Researcher: The binder covers a stretch of strands and neighbouring loops on single-stranded DNA-binding protein from Actinomycetes, a surface mixing aromatic and charged side chains.

The target is: MSYITRTGNLTEAPTLRRNDKDTPYTYARVAVSDRLRDKDTGEWYDGPTIFYSVNVTGQQAEQLVEAAEISGNIRVTFSGDYRVTSYKPEGGEERVQHEVRADEVGVSLRNQRVTVSKIRQGD

The starting design, a 67-residue minibinder, is: GNNRLIKVSPSFEPVNGSIDTLDVTEVYTFRDSDGNETTKTDVFRVSKDDPPYPMYLDMYEDWKAKQ

Computed backbone of the complex, before any changes:
């Protein structure tokens, strides 16, 4: 299991769910493309898009879902435990799923305006 | 050059009227630096025992609410 950090855009608004212990969670899908440089020409280009299924829990899940409801498919940076699983859909070819159990999710400051309001906890 | 993903357009069909198995169609729209758009379509099935099912169920419910 690798710990990774990636930055990309939500592909759709995530849905807030609650588990049996009333803990909020969401599966957020993030599309990530690296900027690559052609070593011969020096030109920048986009590499392939990789989709990550980012499992977010607790207050971060609530805030991510709210942010996407307000602002649409925002750009985020996520960090967490990464695994790749393979499966074969009925009647189809083998597929892989890129899963991240999020430790931290943050709004990227690249090309988007961000306003912050702190959430108070306790006294 | 650059082909940037700008939109993902999913659609779903429950198999035999049950959400336990979903037929998924996803259309990916890319735009290059000249503004030309291309699409790629991915079609597959997700059953409730497949690893990505929880995410696709969430996507299905969101999509259905907007229909």
């Amino acid at each position: 299991m690798s710990y990774i950090t990636r930055t990309g855009n939500l592909t759709e608004a995530p849905t807030l769910r609650r588990n049996d212990k009333d803990t909020p969670y969401t599966y957020a899908r993030v599309a990530v493309s690296d900027r690559l440089r052609d070593k011969d020409t020096g030109e920048w280009y986009d590499g392939p898009t990789i989709f990550y299924s980012v499992n977010v829990t607790g207050q971060q899940a609530e805030q991510l879902v709210e942010a996407a409801e307000i602002s649409g498919n925002i750009r985020v940076t996520f960090s967490g435990d990464y695994r790749v699983t393979s499966y074969k859909p009925e009647g189809g070819e083998e597929r892989v799923q890129h899963e991240v159990r999020a430790d931290e999710v943050g709004v990227s400051l690249r090309n988007q305006r961000v306003t912050v309001s702190k959430i108070r906890q306790g006294d | 050059g650059n082909n940037r993903l700008i939109k993902v357009s999913p659609s779903f069909e429950p198999v035999n009227g049950s959400i336990d198995t979903l037929d998924v169609t996803e259309v990916y729209t890319f735009r290059d630096s000249d503004g030309n758009e291309t699409t790629k379509t991915d079609v597959f099935r997700v059953s409730k025992d497949d690893p990505p099912y929880p995410m696709y169920l969430d996507m299905y419910e969101d999509w259905k609410a907007k229909q």

Modeller: All structures and binding effects here are predicted; none comes from measurement.

Researcher: Each trial mutates the best binder so far, the reference. The first combines F44N, D50K, P52Y and D58E. Binder Phe44 rests on target Arg95, Asp50 and Pro52 on target Tyr87, and Asp58 pairs with target Arg17. Is this a poorer binder?

Modeller: Yes, it is predicted to be far poorer. No reliable pose emerges, so contacts cannot tell us which mutation is responsible.

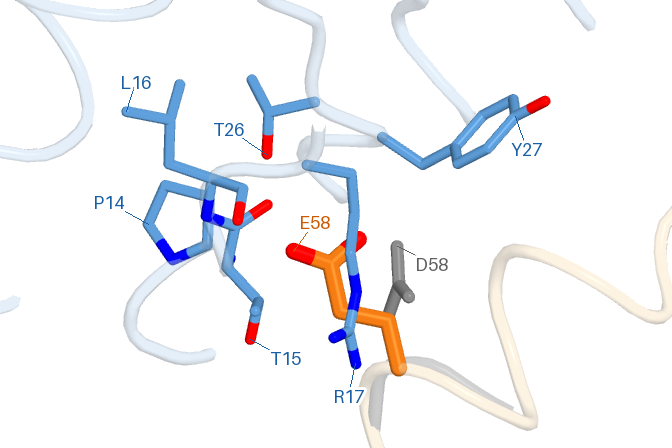
D58E overlaid on the reference pose near target Thr15 and Arg17, with the old side chain gray, the new orange and target residues blue. In every panel, a dashed line is a polar contact in that particular model; the description keeps to bonds found in a majority of the models.

Researcher: Imagine only S47E, in the binder's third strand, where serine makes no lasting target contact. How would affinity compare?

Modeller: Predicted affinity is lower. The glutamate lands near target Glu90, and the two negative charges probably repel.

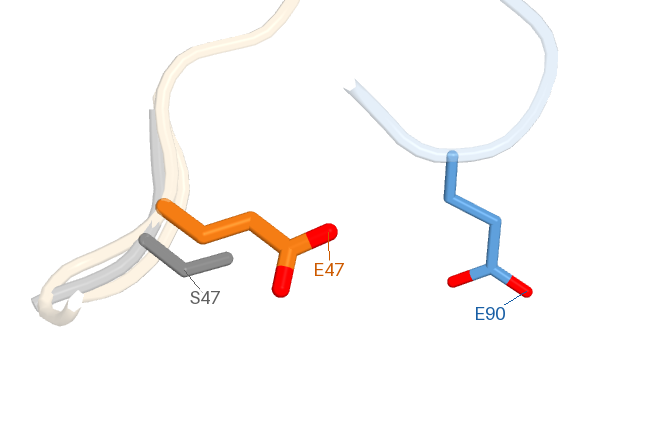
S47E beside target Glu90.

Researcher: Take L5N, F44E, P52H and E61D. The original residues meet, respectively, target Phe51, Arg95, Tyr87 with Gln97, and, faintly, Arg17. Does this variant hold on more tightly?

Modeller: Seemingly not; its modelled grip loosens greatly, and its placement is uncertain. Making three nonpolar contact residues polar may be the cost, though none is tested alone here.

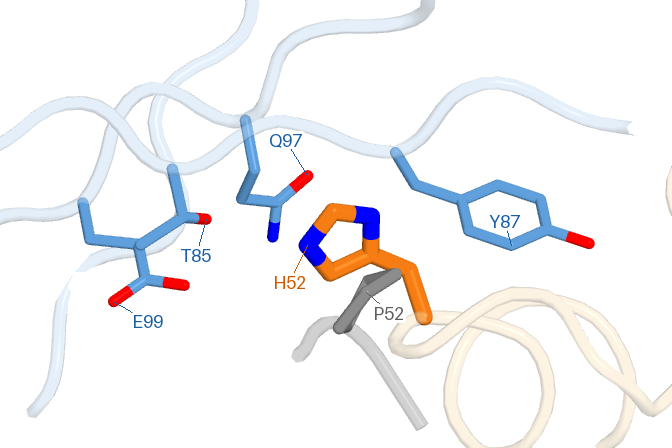
P52H among target Thr85, Tyr87, Gln97 and Glu99.

Researcher: Next come Y28D, P52E, D58L and D62N. Binder Tyr28 lies on target Phe51 and Pro52 on target Tyr87 and Gln97; Asp58 pairs with target Arg17, and Asp62 grazes target Thr15. Is binding poorer?

Modeller: Yes, far poorer in the prediction, with no dependable pose. Carboxylates are plausibly bad substitutes for rings lying against aromatic side chains.

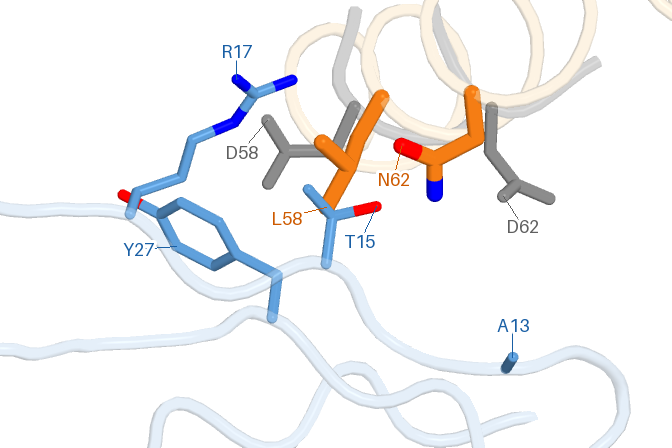
D58L and D62N overlaid on the reference pose near target Thr15 and Arg17.

Researcher: Suppose we make N2S, Y28F, D58N and D62S. Binder Asn2, in a loop, hydrogen-bonds to target Arg35 and touches its Tyr45 and Asp46. The other three meet target Phe51, Arg17 and Thr15 as before. How does affinity compare?

Modeller: It is predicted to be higher, and all four mutations enter the reference. Binder Ser2 only brushes the target, Phe28 stays on target Phe51, Asn58 touches target Arg17 without the salt bridge, and Ser62 grazes target Thr15. Binder Arg45 gains a backbone hydrogen bond to target Tyr87. Removing two helix charges may make that face easier to bury, but no single mutation can take the credit.

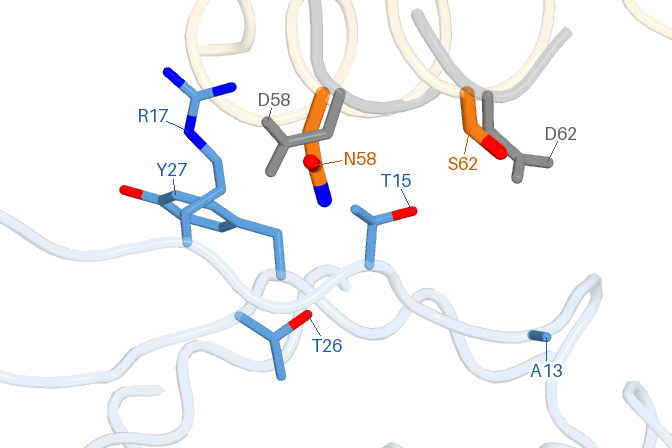
D58N and D62S near target Ala13, Thr15 and Arg17.

Researcher: Now F28L, F44E, P52F and N58T, at positions that contact target Phe51, Arg95, Tyr87 and Arg17, respectively. Is the hold tighter?

Modeller: Seemingly not; the computed hold is much weaker, and no pose is trustworthy. Losing both existing phenylalanines or adding bulk at binder position 52 could contribute.

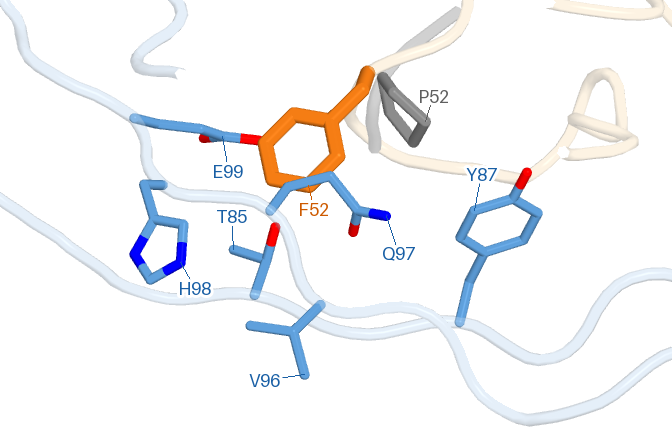
P52F overlaid on the reference pose near target Tyr87 and Gln97.

Researcher: What about S2H alone? That loop serine just skims target Tyr45 and Asp46. Is the variant a poorer binder?

Modeller: No, it is predicted to be better, and it becomes the reference. Binder His2 hydrogen-bonds to target Asp38 and lies against target Tyr45. Its ring probably supplies reach and a flat surface that serine lacks. Elsewhere, binder Arg4 gains contact with target Asp46, and Asn58 leaves target Arg17 and hydrogen-bonds to target Thr26.

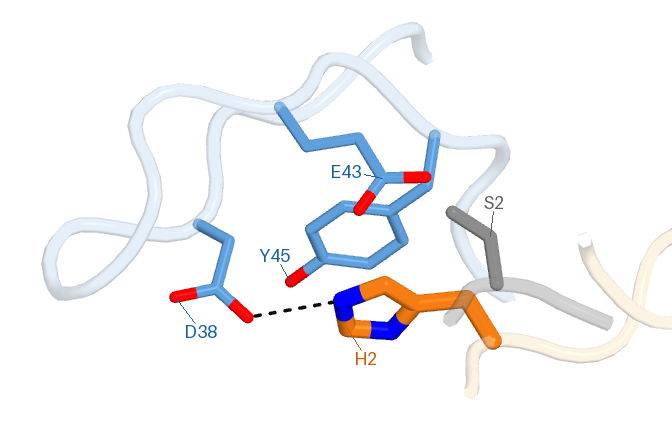
S2H near target Asp38, Glu43 and Tyr45, with the old binder overlaid on the new pose.

Researcher: Imagine only P51H. This proline, in the loop before the binder's helix, sits against target Thr85 and Tyr87. How would affinity compare?

Modeller: Predicted affinity is roughly unchanged, so the reference keeps proline. Histidine still touches target Thr85 and adds a hydrogen bond to target Glu99, but binder Arg45 loses its backbone bond to target Tyr87. The gain and loss may cancel.

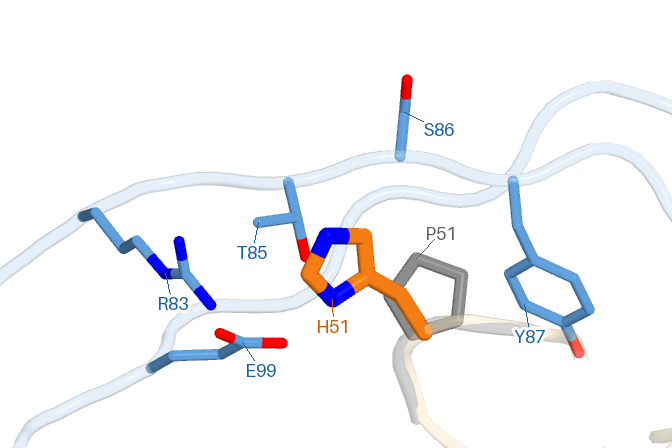
P51H near target Thr85, Tyr87 and Glu99.

Researcher: P52M changes the next proline, at the start of the helix, which nestles against target Tyr87 and Gln97. Does it grip more tightly?

Modeller: Seemingly not; the modelled grip is far looser. Methionine reaches the same partners, yet hydrogen bonds from binder His2 to target Asp38 and from binder Arg45 to target Tyr87 disappear. Proline's compact, rigid ring may help seat the whole binder.

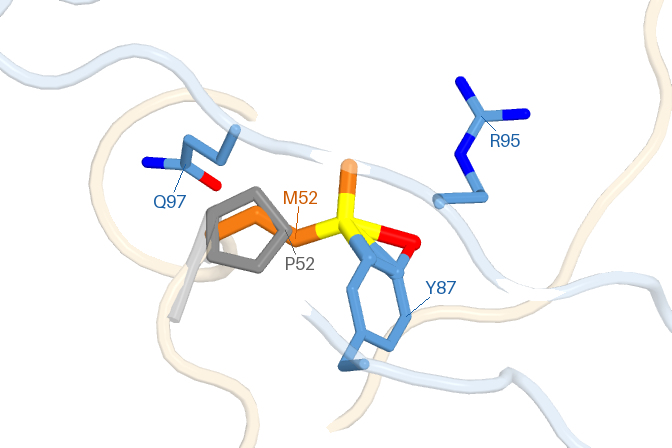
P52M near target Tyr87, Arg95 and Gln97.

Researcher: Consider H2S, F28Y, K40Q and S62D. Binder His2 bonds to target Asp38, Phe28 covers target Phe51, and Lys40 has no regular partner. In this reference, Ser62 hydrogen-bonds to the backbone of target Ala13. Is binding poorer?

Modeller: Yes, the prediction is much poorer. Binder Asp62 gains a hydrogen bond to target Thr15 and a salt bridge to target Arg17, Tyr28 keeps the ring contact, and Gln40 stays free. Ser2, however, hardly reaches the target. Giving up histidine probably contributes, since the opposite mutation helps on its own.

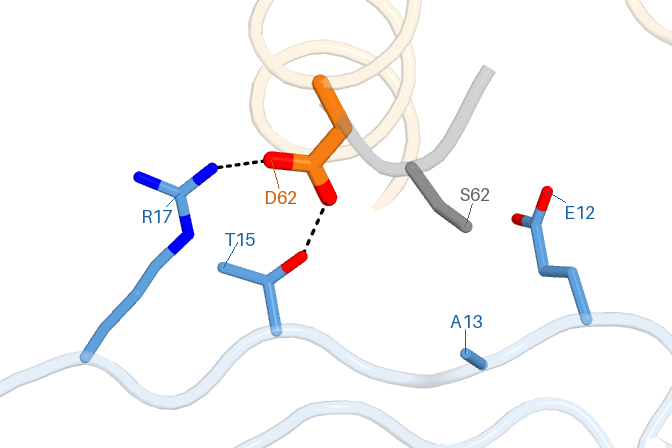
S62D near target Ala13, Thr15 and Arg17.

Researcher: Picture S62V alone, replacing the helix serine that bonds to target Ala13. Where does affinity go?

Modeller: Far lower, by prediction. Valine only grazes target Ala13 and Thr15, and binder Asn58 loses hydrogen bonds to target Thr15 and Thr26. A branched side chain with no hydroxyl seems to unsettle this polar network.

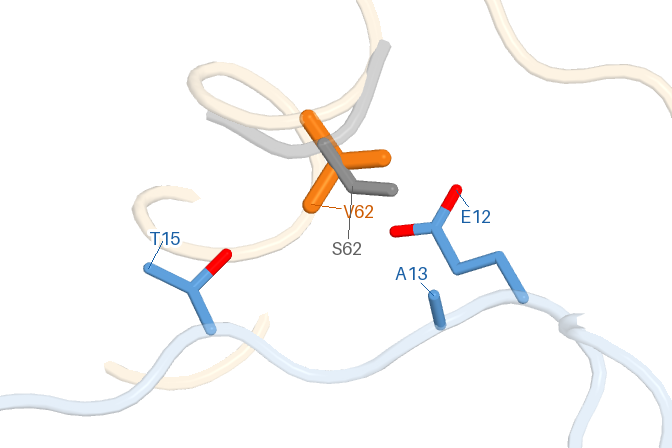
S62V near target Glu12, Ala13 and Thr15.

Researcher: And S62L, replacing the same serine opposite target Ala13? Does that hold more tightly?

Modeller: Seemingly not; its computed grip weakens sharply. Leucine leans on target Glu12, but its side chain cannot hydrogen-bond. The binder also loses bonds to target Asp38, Asp46 and Tyr87, suggesting that bulk here disturbs distant contacts.

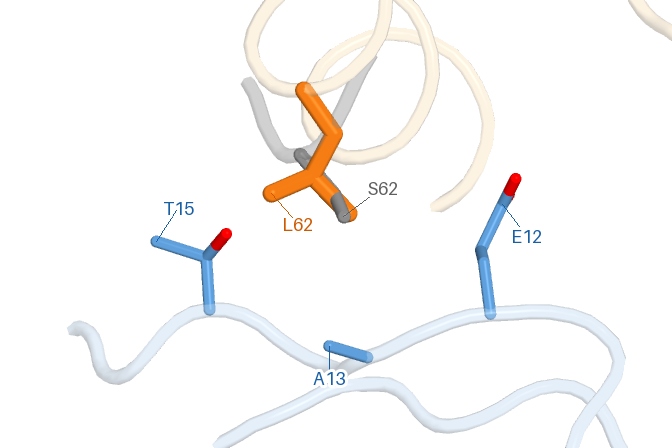
S62L near target Glu12, Ala13 and Thr15.

Researcher: Take F28L, R45E, L57K and S62T. Binder Phe28 lies on target Phe51, Arg45 makes a backbone bond to target Tyr87, Leu57 brushes target Arg17, and Ser62 bonds to target Ala13. Is this a poorer binder?

Modeller: Yes, it is expected to be poorer. Binder Leu28 keeps its partner, and Lys57 has none. Glu45 retains the backbone bond but approaches target Glu90, probably with some repulsion. Thr62 bonds to target Thr15 instead, while binder Asn58 loses hydrogen bonds. These effects cannot be separated.

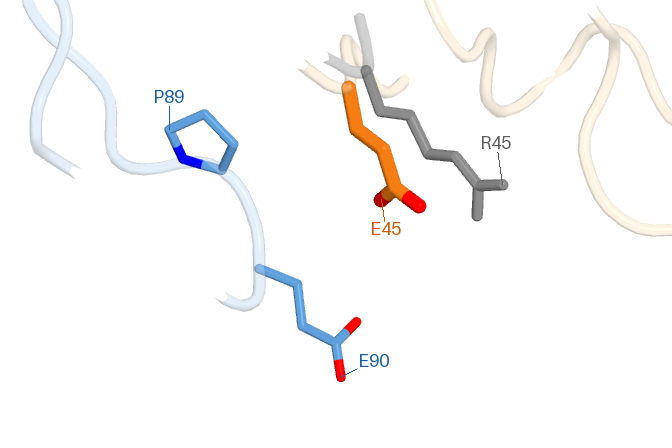
R45E beside target Pro89 and Glu90.

Researcher: Imagine R4E, N58D, E61L and S62D. Binder Arg4 and Glu61 form salt bridges with target Asp46 and Arg17, respectively. Asn58 bonds to target Thr15 and Thr26, and Ser62 to target Ala13. How would affinity compare?

Modeller: Predicted affinity is much lower, and the pose shifts. Binder Asp58 pairs with target Arg17, but the other three new residues find no steady partner. One new salt bridge apparently cannot replace the lost polar contacts.

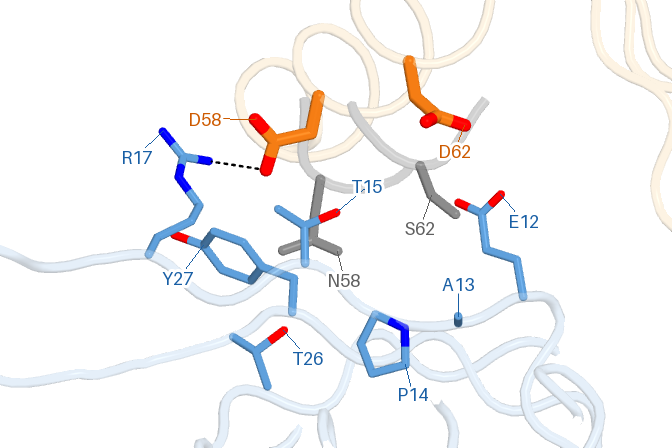
N58D and S62D near target Ala13, Thr15, Arg17 and Thr26.

Researcher: E26L changes a glutamate in the binder's second strand that forms a salt bridge with target Arg29. Is the grip tighter?

Modeller: Seemingly not; it is modelled as far looser. Leucine scarcely meets the arginine and little else changes, which points to the charge pair itself as important.

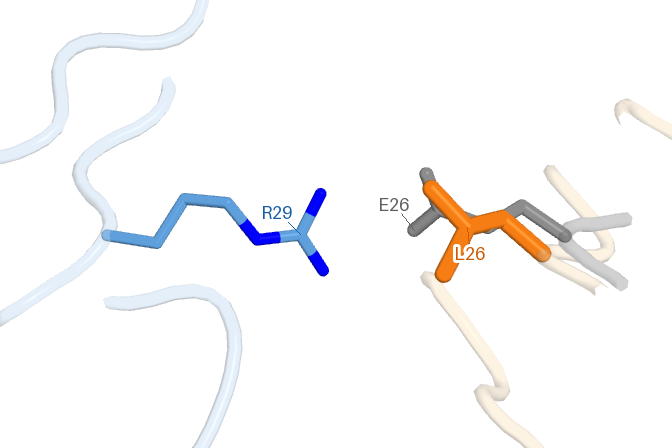
E26L beside target Arg29.

Researcher: Now R4V, S33T, P54V and Y56L. Binder Arg4 pairs with target Asp46 and Pro54 rests on target Tyr27, while Ser33 and Tyr56 skim target Glu43 and Arg29. Is binding poorer?

Modeller: Yes, far poorer as computed. Of the new residues, only Val54 keeps its contact, and binder His2 loses its bond to target Asp38 and its contact with target Tyr45. Removing the arginine may loosen that end of the binder, though it is not tested alone.

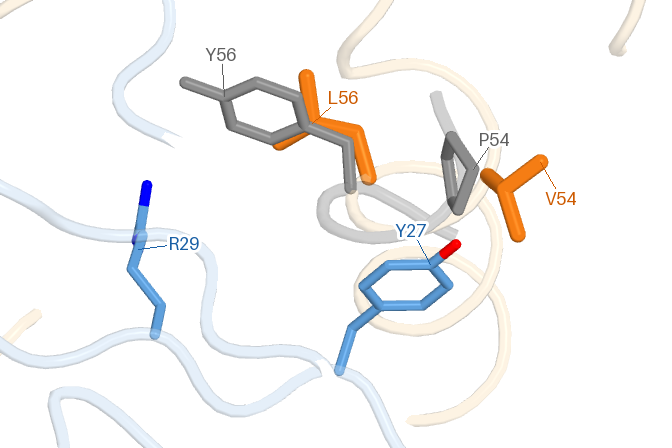
P54V and Y56L near target Tyr27 and Arg29.

Researcher: Suppose we combine P51N, P52L, Y56Q and N58V. Both binder prolines touch target Tyr87, Tyr56 grazes target Arg29, and Asn58 bonds to target Thr15 and Thr26. How does affinity compare?

Modeller: It is predicted to be far lower, with no credible pose to inspect. Losing the rigid prolines and the asparagine's amide is a plausible cause.

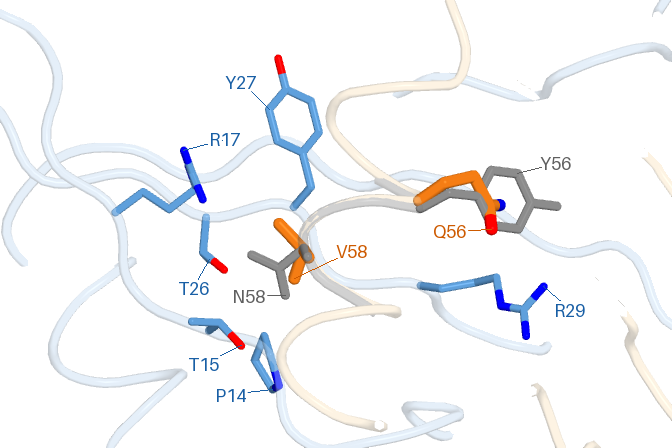
N58V and Y56Q overlaid on the reference pose near target Thr15, Thr26 and Arg29.

Researcher: Which design is best overall?

Modeller: The one carrying N2H, Y28F, D58N and D62S relative to the start. It is predicted to bind far better than the starting design, with a confidently modelled interface.

Its sequence is: GHNRLIKVSPSFEPVNGSIDTLDVTEVFTFRDSDGNETTKTDVFRVSKDDPPYPMYLNMYESWKAKQ

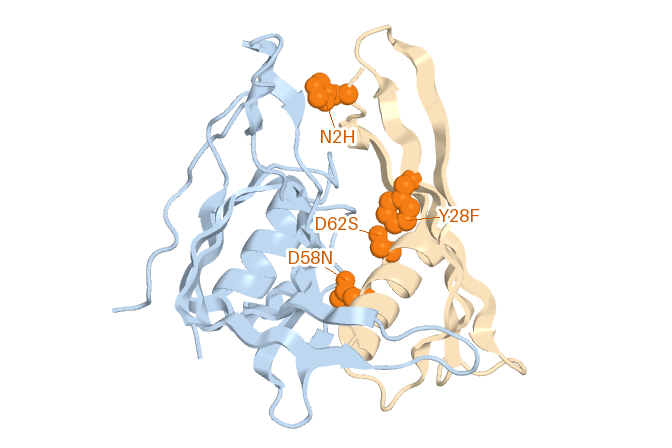
The final complex, with the target pale blue, the binder pale orange and side chains that differ from the start as orange spheres.

Researcher: What does this target want from a binder?

Modeller: The predictions favor ring-shaped or nonpolar partners for its aromatic residues: binder His2 on target Tyr45, also bonding to target Asp38; Leu5, Val8 and Phe28 around target Phe51; and Pro52 against target Tyr87. They favor complementary charges, most clearly binder Glu26 with target Arg29, and probably Arg4 with target Asp46. Along the helix they prefer small, neutral, polar side chains, with binder Asn58 and Ser62 bonding to the target's backbone.

Binder position 51 tolerates histidine. The predictions argue against acids near target Glu90, hydrophobic replacements for binder Glu26 or Ser62, and trading binder Pro52 for a longer, flexible side chain, even one that reaches the same partners.